Engineer: How does this starting minibinder sit on its target, dihydroneopterin aldolase from the TACK group?

Target: MREDPARRFFAQDLSDRERAAFEAGIALATLYHQFIGAPLPSTRRGVRALERAMEEAVKQQPYREHVEVHIERGGRRGRRGPYGYGSLTGEALRARVVVRYGRARVYAALRYVPELKFPLMYVERVEEC

Starting design: DRDFLALLFRARARQILRDLLEKVDNGEDDPEIKEELRKLFEQFKKIAERSGAVDPNQIDQMETTVDTLLEAL

The two are predicted to dock like this:
């Protein structure tokens, strides 16, 4: 059963796997673009609150079964700013999303890859359900 | 001028987030502060919606972020 009013705008032969991967990419890109540069809390409580808020904000869109955010606080001592506050950077942001569309489930991740010097978004695994 | 309004939205949203996160850091749970921040965001949201310059999905996502942080207070 399909409850996807947008389906008719997509390629007719687009598979569930392809659609799920596309939606996973959008989810990770949304997370990155909305939250990079956000104020970074100074306590563990503050960081956890921000992580949860990011998870909930991204999860509100369809097909997103799970959203997981981890913000690295290591090396934050001496981060610049007149008040000691930092900003969320691509180096500190890790995320995973699980997207289910039809008979496909996609696991995708965002993490800084030191070898590439880049916050990479990528599909880790695709399953049939 | 759409780009300018989008930058203003982002800047204001960041100010609200900073205030919320500082209060979470400090362990504040004052209902009056919570309501004041909710009202401030609602005023900002109305301006962003009326402007037509801000992606409604970005507004919705920021609203969910603010609501979740308010629950942590």

Analyst: All structures and outcomes here are computed, and none comes from an assay. Residues are the binder's unless I call them the target's. On helix 1, R14 hydrogen-bonds to the backbone of target I36 and G37, L21 rests against target P39, P41 and L50, and D25 hydrogen-bonds to target S42 and T43. On helix 3, Q61 and T64 hydrogen-bond to target Q34 and Q60 respectively, while L69 covers target A49 and A53.

Engineer: How should E22R rank against the starting design, our first incumbent?

Analyst: Below it in predicted binding. Both side chains lie against target Y85, so the contacts don't explain the drop.

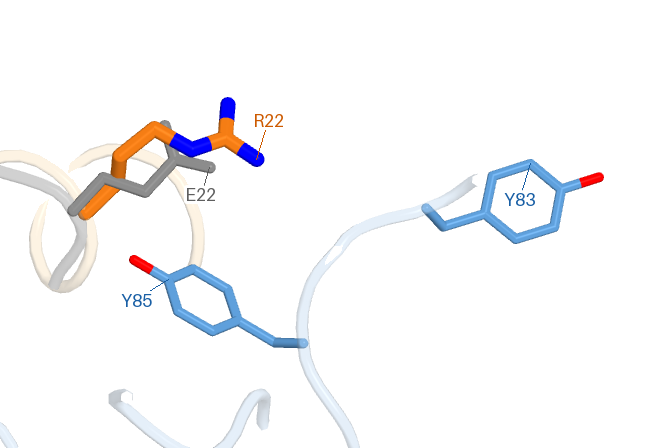
E22R near target Y83 and Y85, with the old side chain gray, the new one orange and target residues blue. In every panel, a dashed line is a polar contact in that particular model; the text follows the consensus of the predictions, so the two can differ.

Engineer: Is the L21K/A72G mutant an improvement?

Analyst: No, a large predicted step backward, with no reliable placement on the target. Lysine brings charge to leucine's nonpolar patch, while glycine may loosen the end of helix 3, where A72 grazes target A49. Either could be responsible.

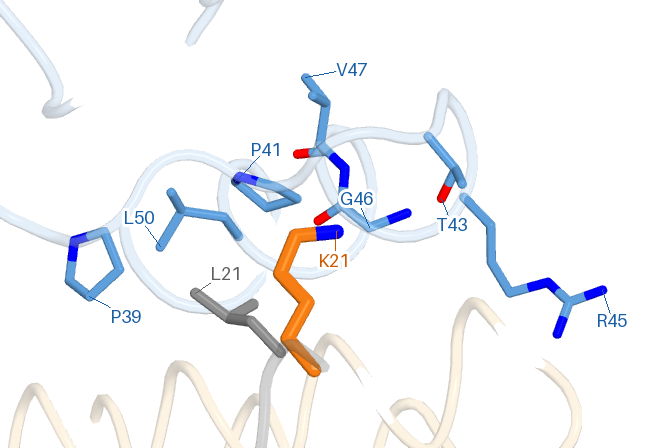
L21K, overlaid on the earlier pose, near target P39, P41 and L50.

Engineer: Does Q58E/Q61L weaken binding?

Analyst: No, it greatly strengthens predicted binding and becomes the incumbent. L61 gives up glutamine's hydrogen bond but nestles among target T30, Q34, A57 and V58, suggesting this spot suits a hydrophobic group. Position 58 goes from brushing target Q34 to a backbone hydrogen bond with it, and D60 gains one with target Q60. The substitutions arrive together, so neither takes sole credit.

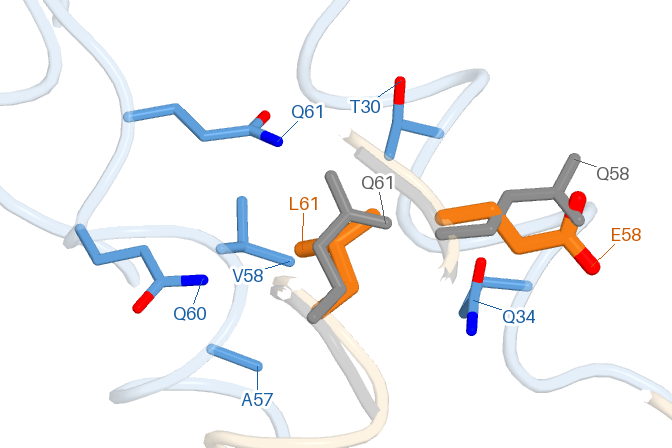
Q58E/Q61L with target T30, Q34, A57, V58 and Q60.

Engineer: If we introduce E22R on this new background, should the binder improve?

Analyst: No, expect a decline. Arginine reaches target Y85, where E22 now makes no lasting contact, so touching that ring is evidently not enough.

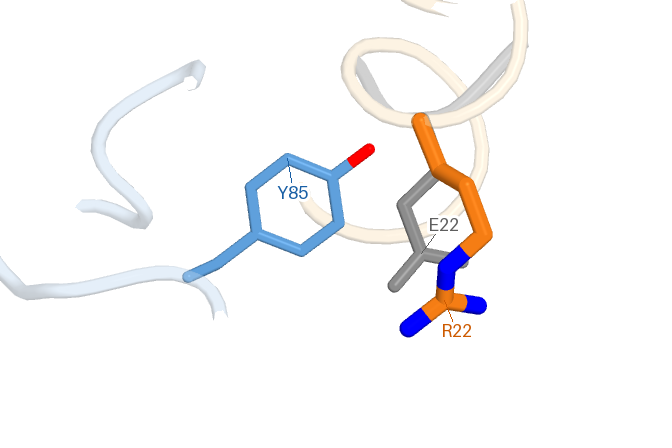
E22R beside target Y85.

Engineer: What would you expect V24I to do to binding?

Analyst: Strengthen it, by the prediction, and it is carried forward. This helix 1 residue keeps its contact with target R45 and adds target A49. Isoleucine's extra carbon probably fills a small gap.

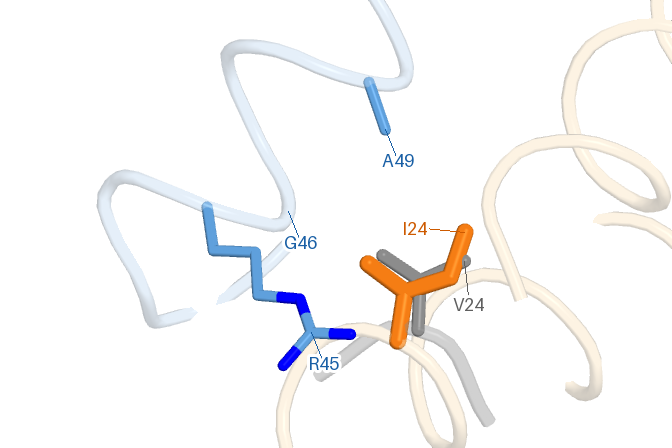
V24I with target R45, G46 and A49.

Engineer: Suppose someone swaps in T64R. Is that an upgrade?

Analyst: No, a predicted downgrade. Arginine retains the hydrogen bond to target Q60 but loses threonine's packing against target E56, and D60's backbone bond disappears. The compact threonine may simply fit this helix surface better.

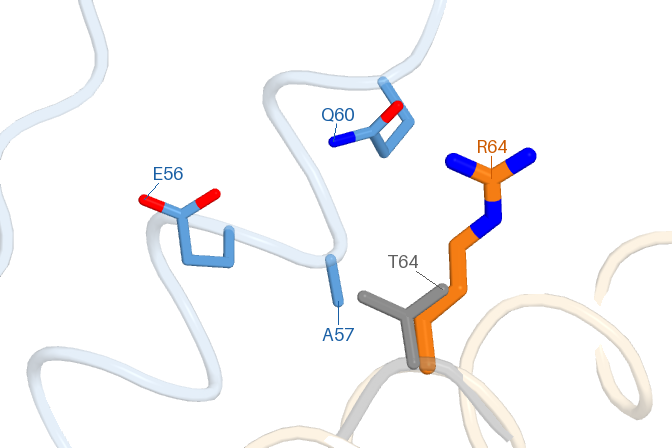
T64R with target E56, A57 and Q60.

Engineer: Where does D25E rank against the incumbent?

Analyst: Level in computed binding, so D25 stays. Glutamate preserves the hydrogen bonds to target S42 and T43, including those to their backbone, and also touches target G46. This loop apparently accepts a carboxylate at either length.

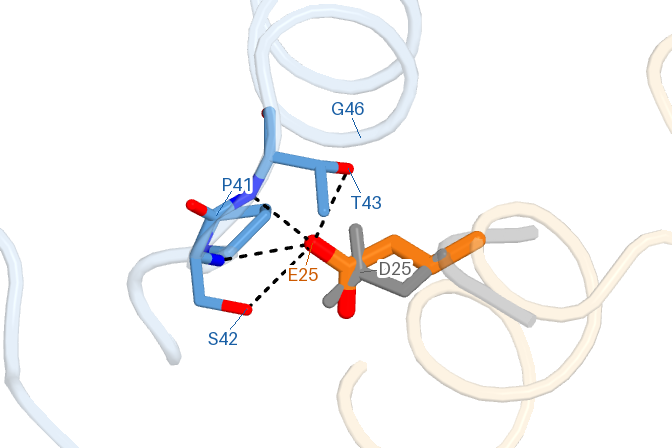
D25E with target P41, S42, T43 and G46.

Engineer: Does I24Y/L69W improve on the incumbent?

Analyst: No, it is predicted to be far worse, and no convincing bound arrangement emerges. I24 and L69 both lie against target A49, so large rings may overcrowd that area, though their effects can't be separated.

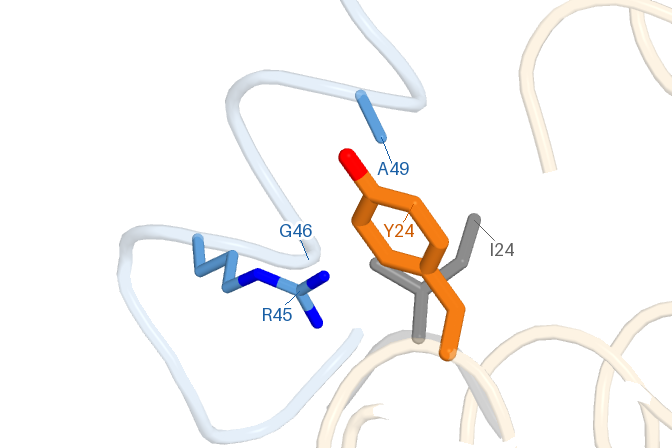
I24Y near target R45, G46 and A49.

Engineer: Is binding weaker with E22W/D25K?

Analyst: Yes, much weaker in the prediction, which leaves the pose uncertain. Lysine cannot accept hydrogen bonds from target S42 and T43 as aspartate can. That is a plausible cause, but tryptophan's bulk near target Y85 may contribute.

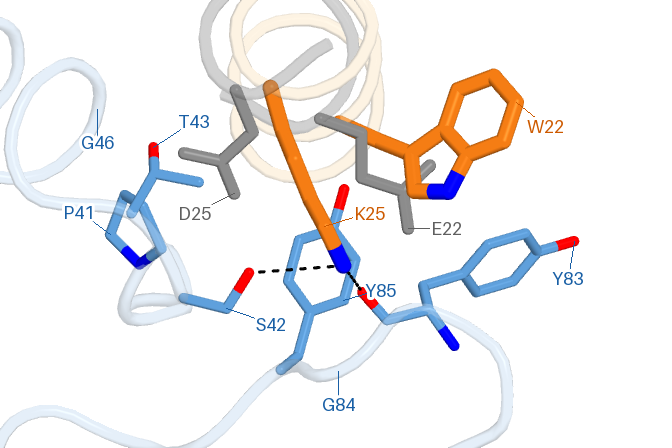
E22W/D25K with target P41, S42, T43 and Y85.

Engineer: Should we expect a gain from E22D?

Analyst: No, expect no meaningful change, and E22 remains. The shorter acid loses touch with target Y85 at no apparent cost. Given arginine's results, charge may matter more here than that contact.

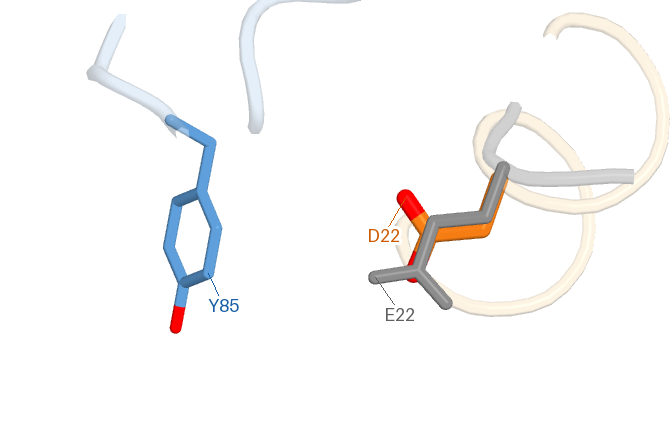
E22D beside target Y85.

Engineer: What is L61A likely to do, if anything?

Analyst: It is predicted to weaken binding. Leucine presses against target T30, Q34 and A57, whereas alanine only skims the latter two. This isolates position 61 and suggests that its hydrophobic bulk matters.

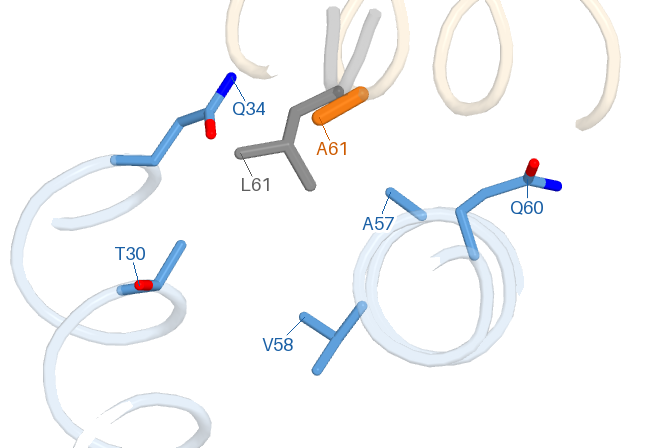
L61A with target T30, Q34 and A57.

Engineer: Would swapping in R14F be an upgrade?

Analyst: Yes, a predicted upgrade, and the new incumbent. Arginine's hydrogen bonds to the target backbone give way to a ring lying across target F35, G37, A38 and P39. Meanwhile R10 bonds to the backbone of target H33, Q34 and I36. The binder seems to gain nonpolar packing while an arginine one turn away takes over the polar role.

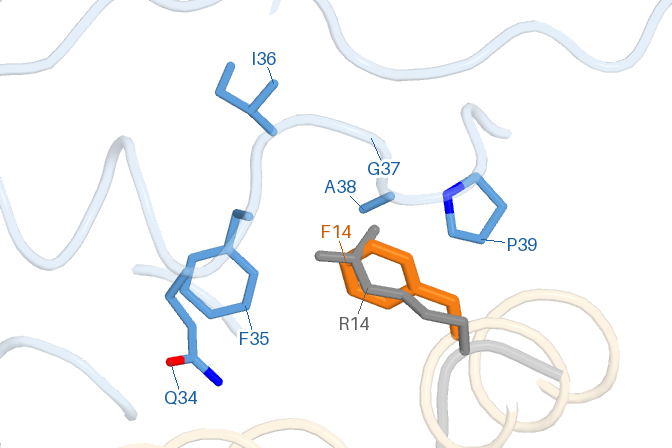
R14F along target Q34 through P39.

Engineer: How should the F14R/K23R mutant be ranked?

Analyst: Below the incumbent, as modelled. R14 recovers its backbone bonds, but the ring's packing and R10's bonds vanish. Position 23 has no stable target contact either way, which, with the previous result, points to the reversal at 14.

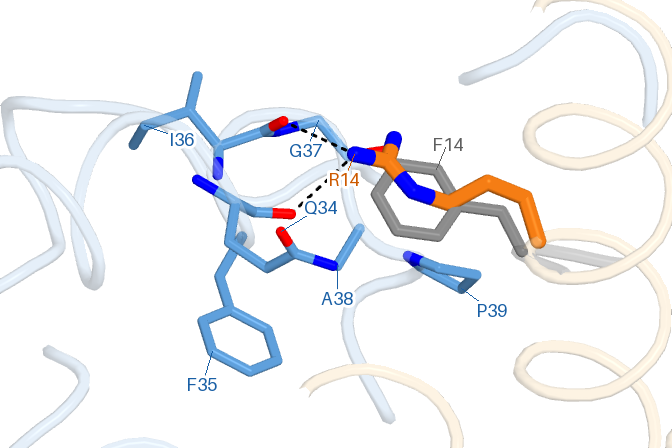
F14R along target Q34 through P39.

Engineer: Is L69F an improvement?

Analyst: No, a major predicted setback. The ring keeps target A49 but trades target A53 for target L50, which L21 stops touching. R10 also loses some backbone bonds. The added bulk on helix 3 may be disturbing how helix 1 sits.

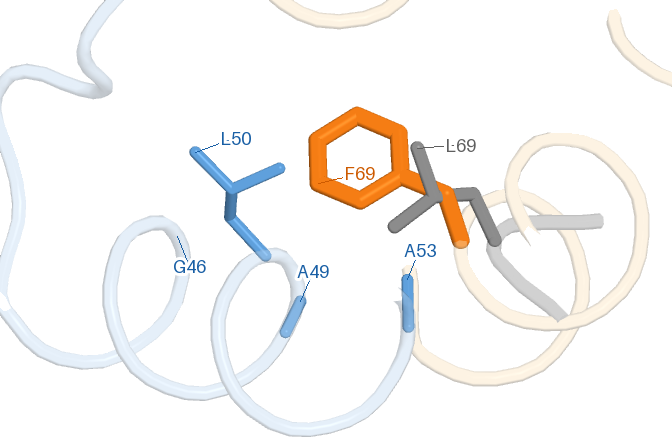
L69F with target G46, A49, L50 and A53.

Engineer: Does R10L/D25W weaken binding?

Analyst: Yes, severely, by the prediction, and no dependable pose is found. The mutant removes both R10's means of bonding to the target backbone and the carboxylate facing target S42 and T43. Either loss could matter.

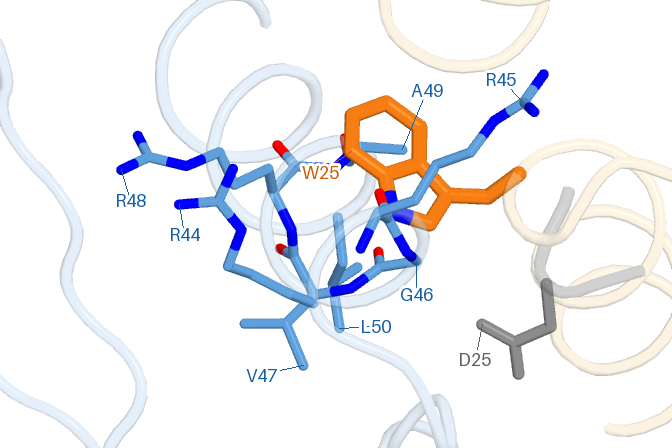
D25W, overlaid on the earlier pose, with target R44 through L50.

Engineer: If we introduce L17V, should binding improve?

Analyst: No, expect about the same, so L17 is retained. Both side chains meet target P39 from helix 1, where a smaller hydrophobic group seems sufficient.

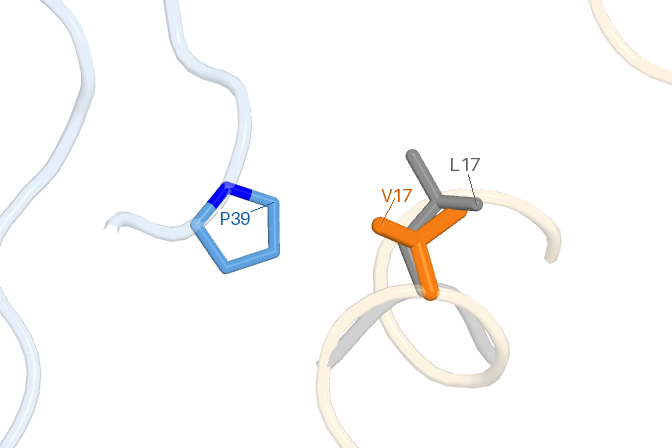
L17V beside target P39.

Engineer: What effect would you expect from F14I/L17M?

Analyst: Much weaker predicted binding. Of the ring's partners, I14 keeps only target P39, and R10's backbone bonds are lost. M17 touches target P39 just as leucine does. That casts suspicion on position 14 without clearing methionine.

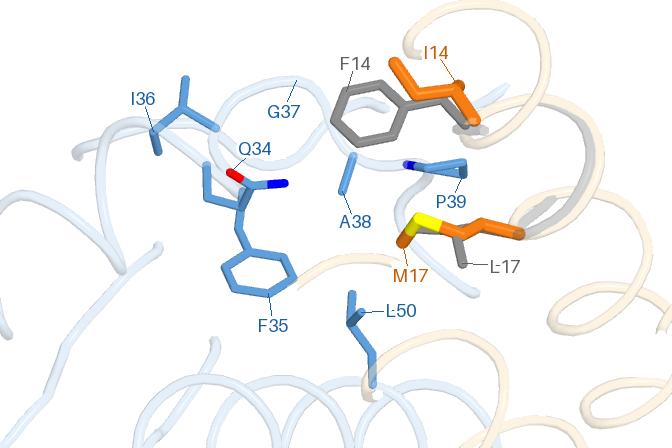
F14I/L17M with target Q34 through P39 and L50.

Engineer: Suppose A72P goes in. Would that be an upgrade?

Analyst: No, the prediction is a wash, and it isn't adopted. Only a glancing contact with target A49 is lost, while E58 adds packing against target Q34. Proline usually disrupts helices, but is probably tolerated so near the chain's end.

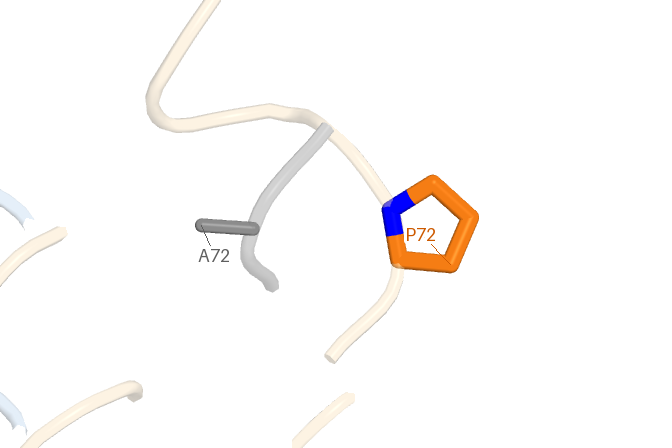
A72P, with the old binder overlaid on the new pose and no target residue close enough to draw.

Engineer: Which design comes out best overall?

Analyst: R14F/V24I/Q58E/Q61L, predicted to bind far better than the start, with a confidently modelled interface.

Final design: DRDFLALLFRARAFQILRDLLEKIDNGEDDPEIKEELRKLFEQFKKIAERSGAVDPNEIDLMETTVDTLLEAL

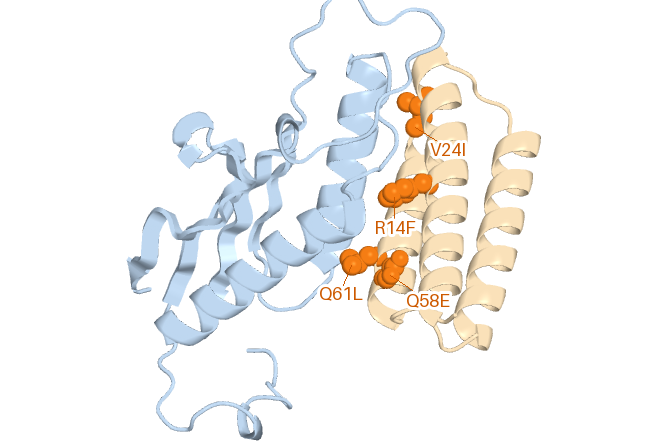
The final complex, with the target pale blue, the binder pale orange and side chains that differ from the start as orange spheres.

Engineer: So what does this target want from a binder?

Analyst: On helix 1, the predictions favor an aromatic F14 over target F35 and G37 through P39, with R10 donating hydrogen bonds to the nearby backbone. They favor aliphatic side chains at 21, against target P41 and L50, and at 24, where isoleucine reaches target A49. Position 25 suits either acid, facing target S42 and T43. On helix 3, they favor leucine's bulk at 61 among target T30, Q34 and A57, a compact threonine at 64, and leucine at 69.

Positions 17, 22 and 72 allow some variation. The predictions argue against arginine at 22 or 64, alanine at 61 and a ring at 69. Lysine at 21, tyrosine at 24, isoleucine at 14 and losing the acid at 25 also look risky, though that evidence comes only from paired substitutions.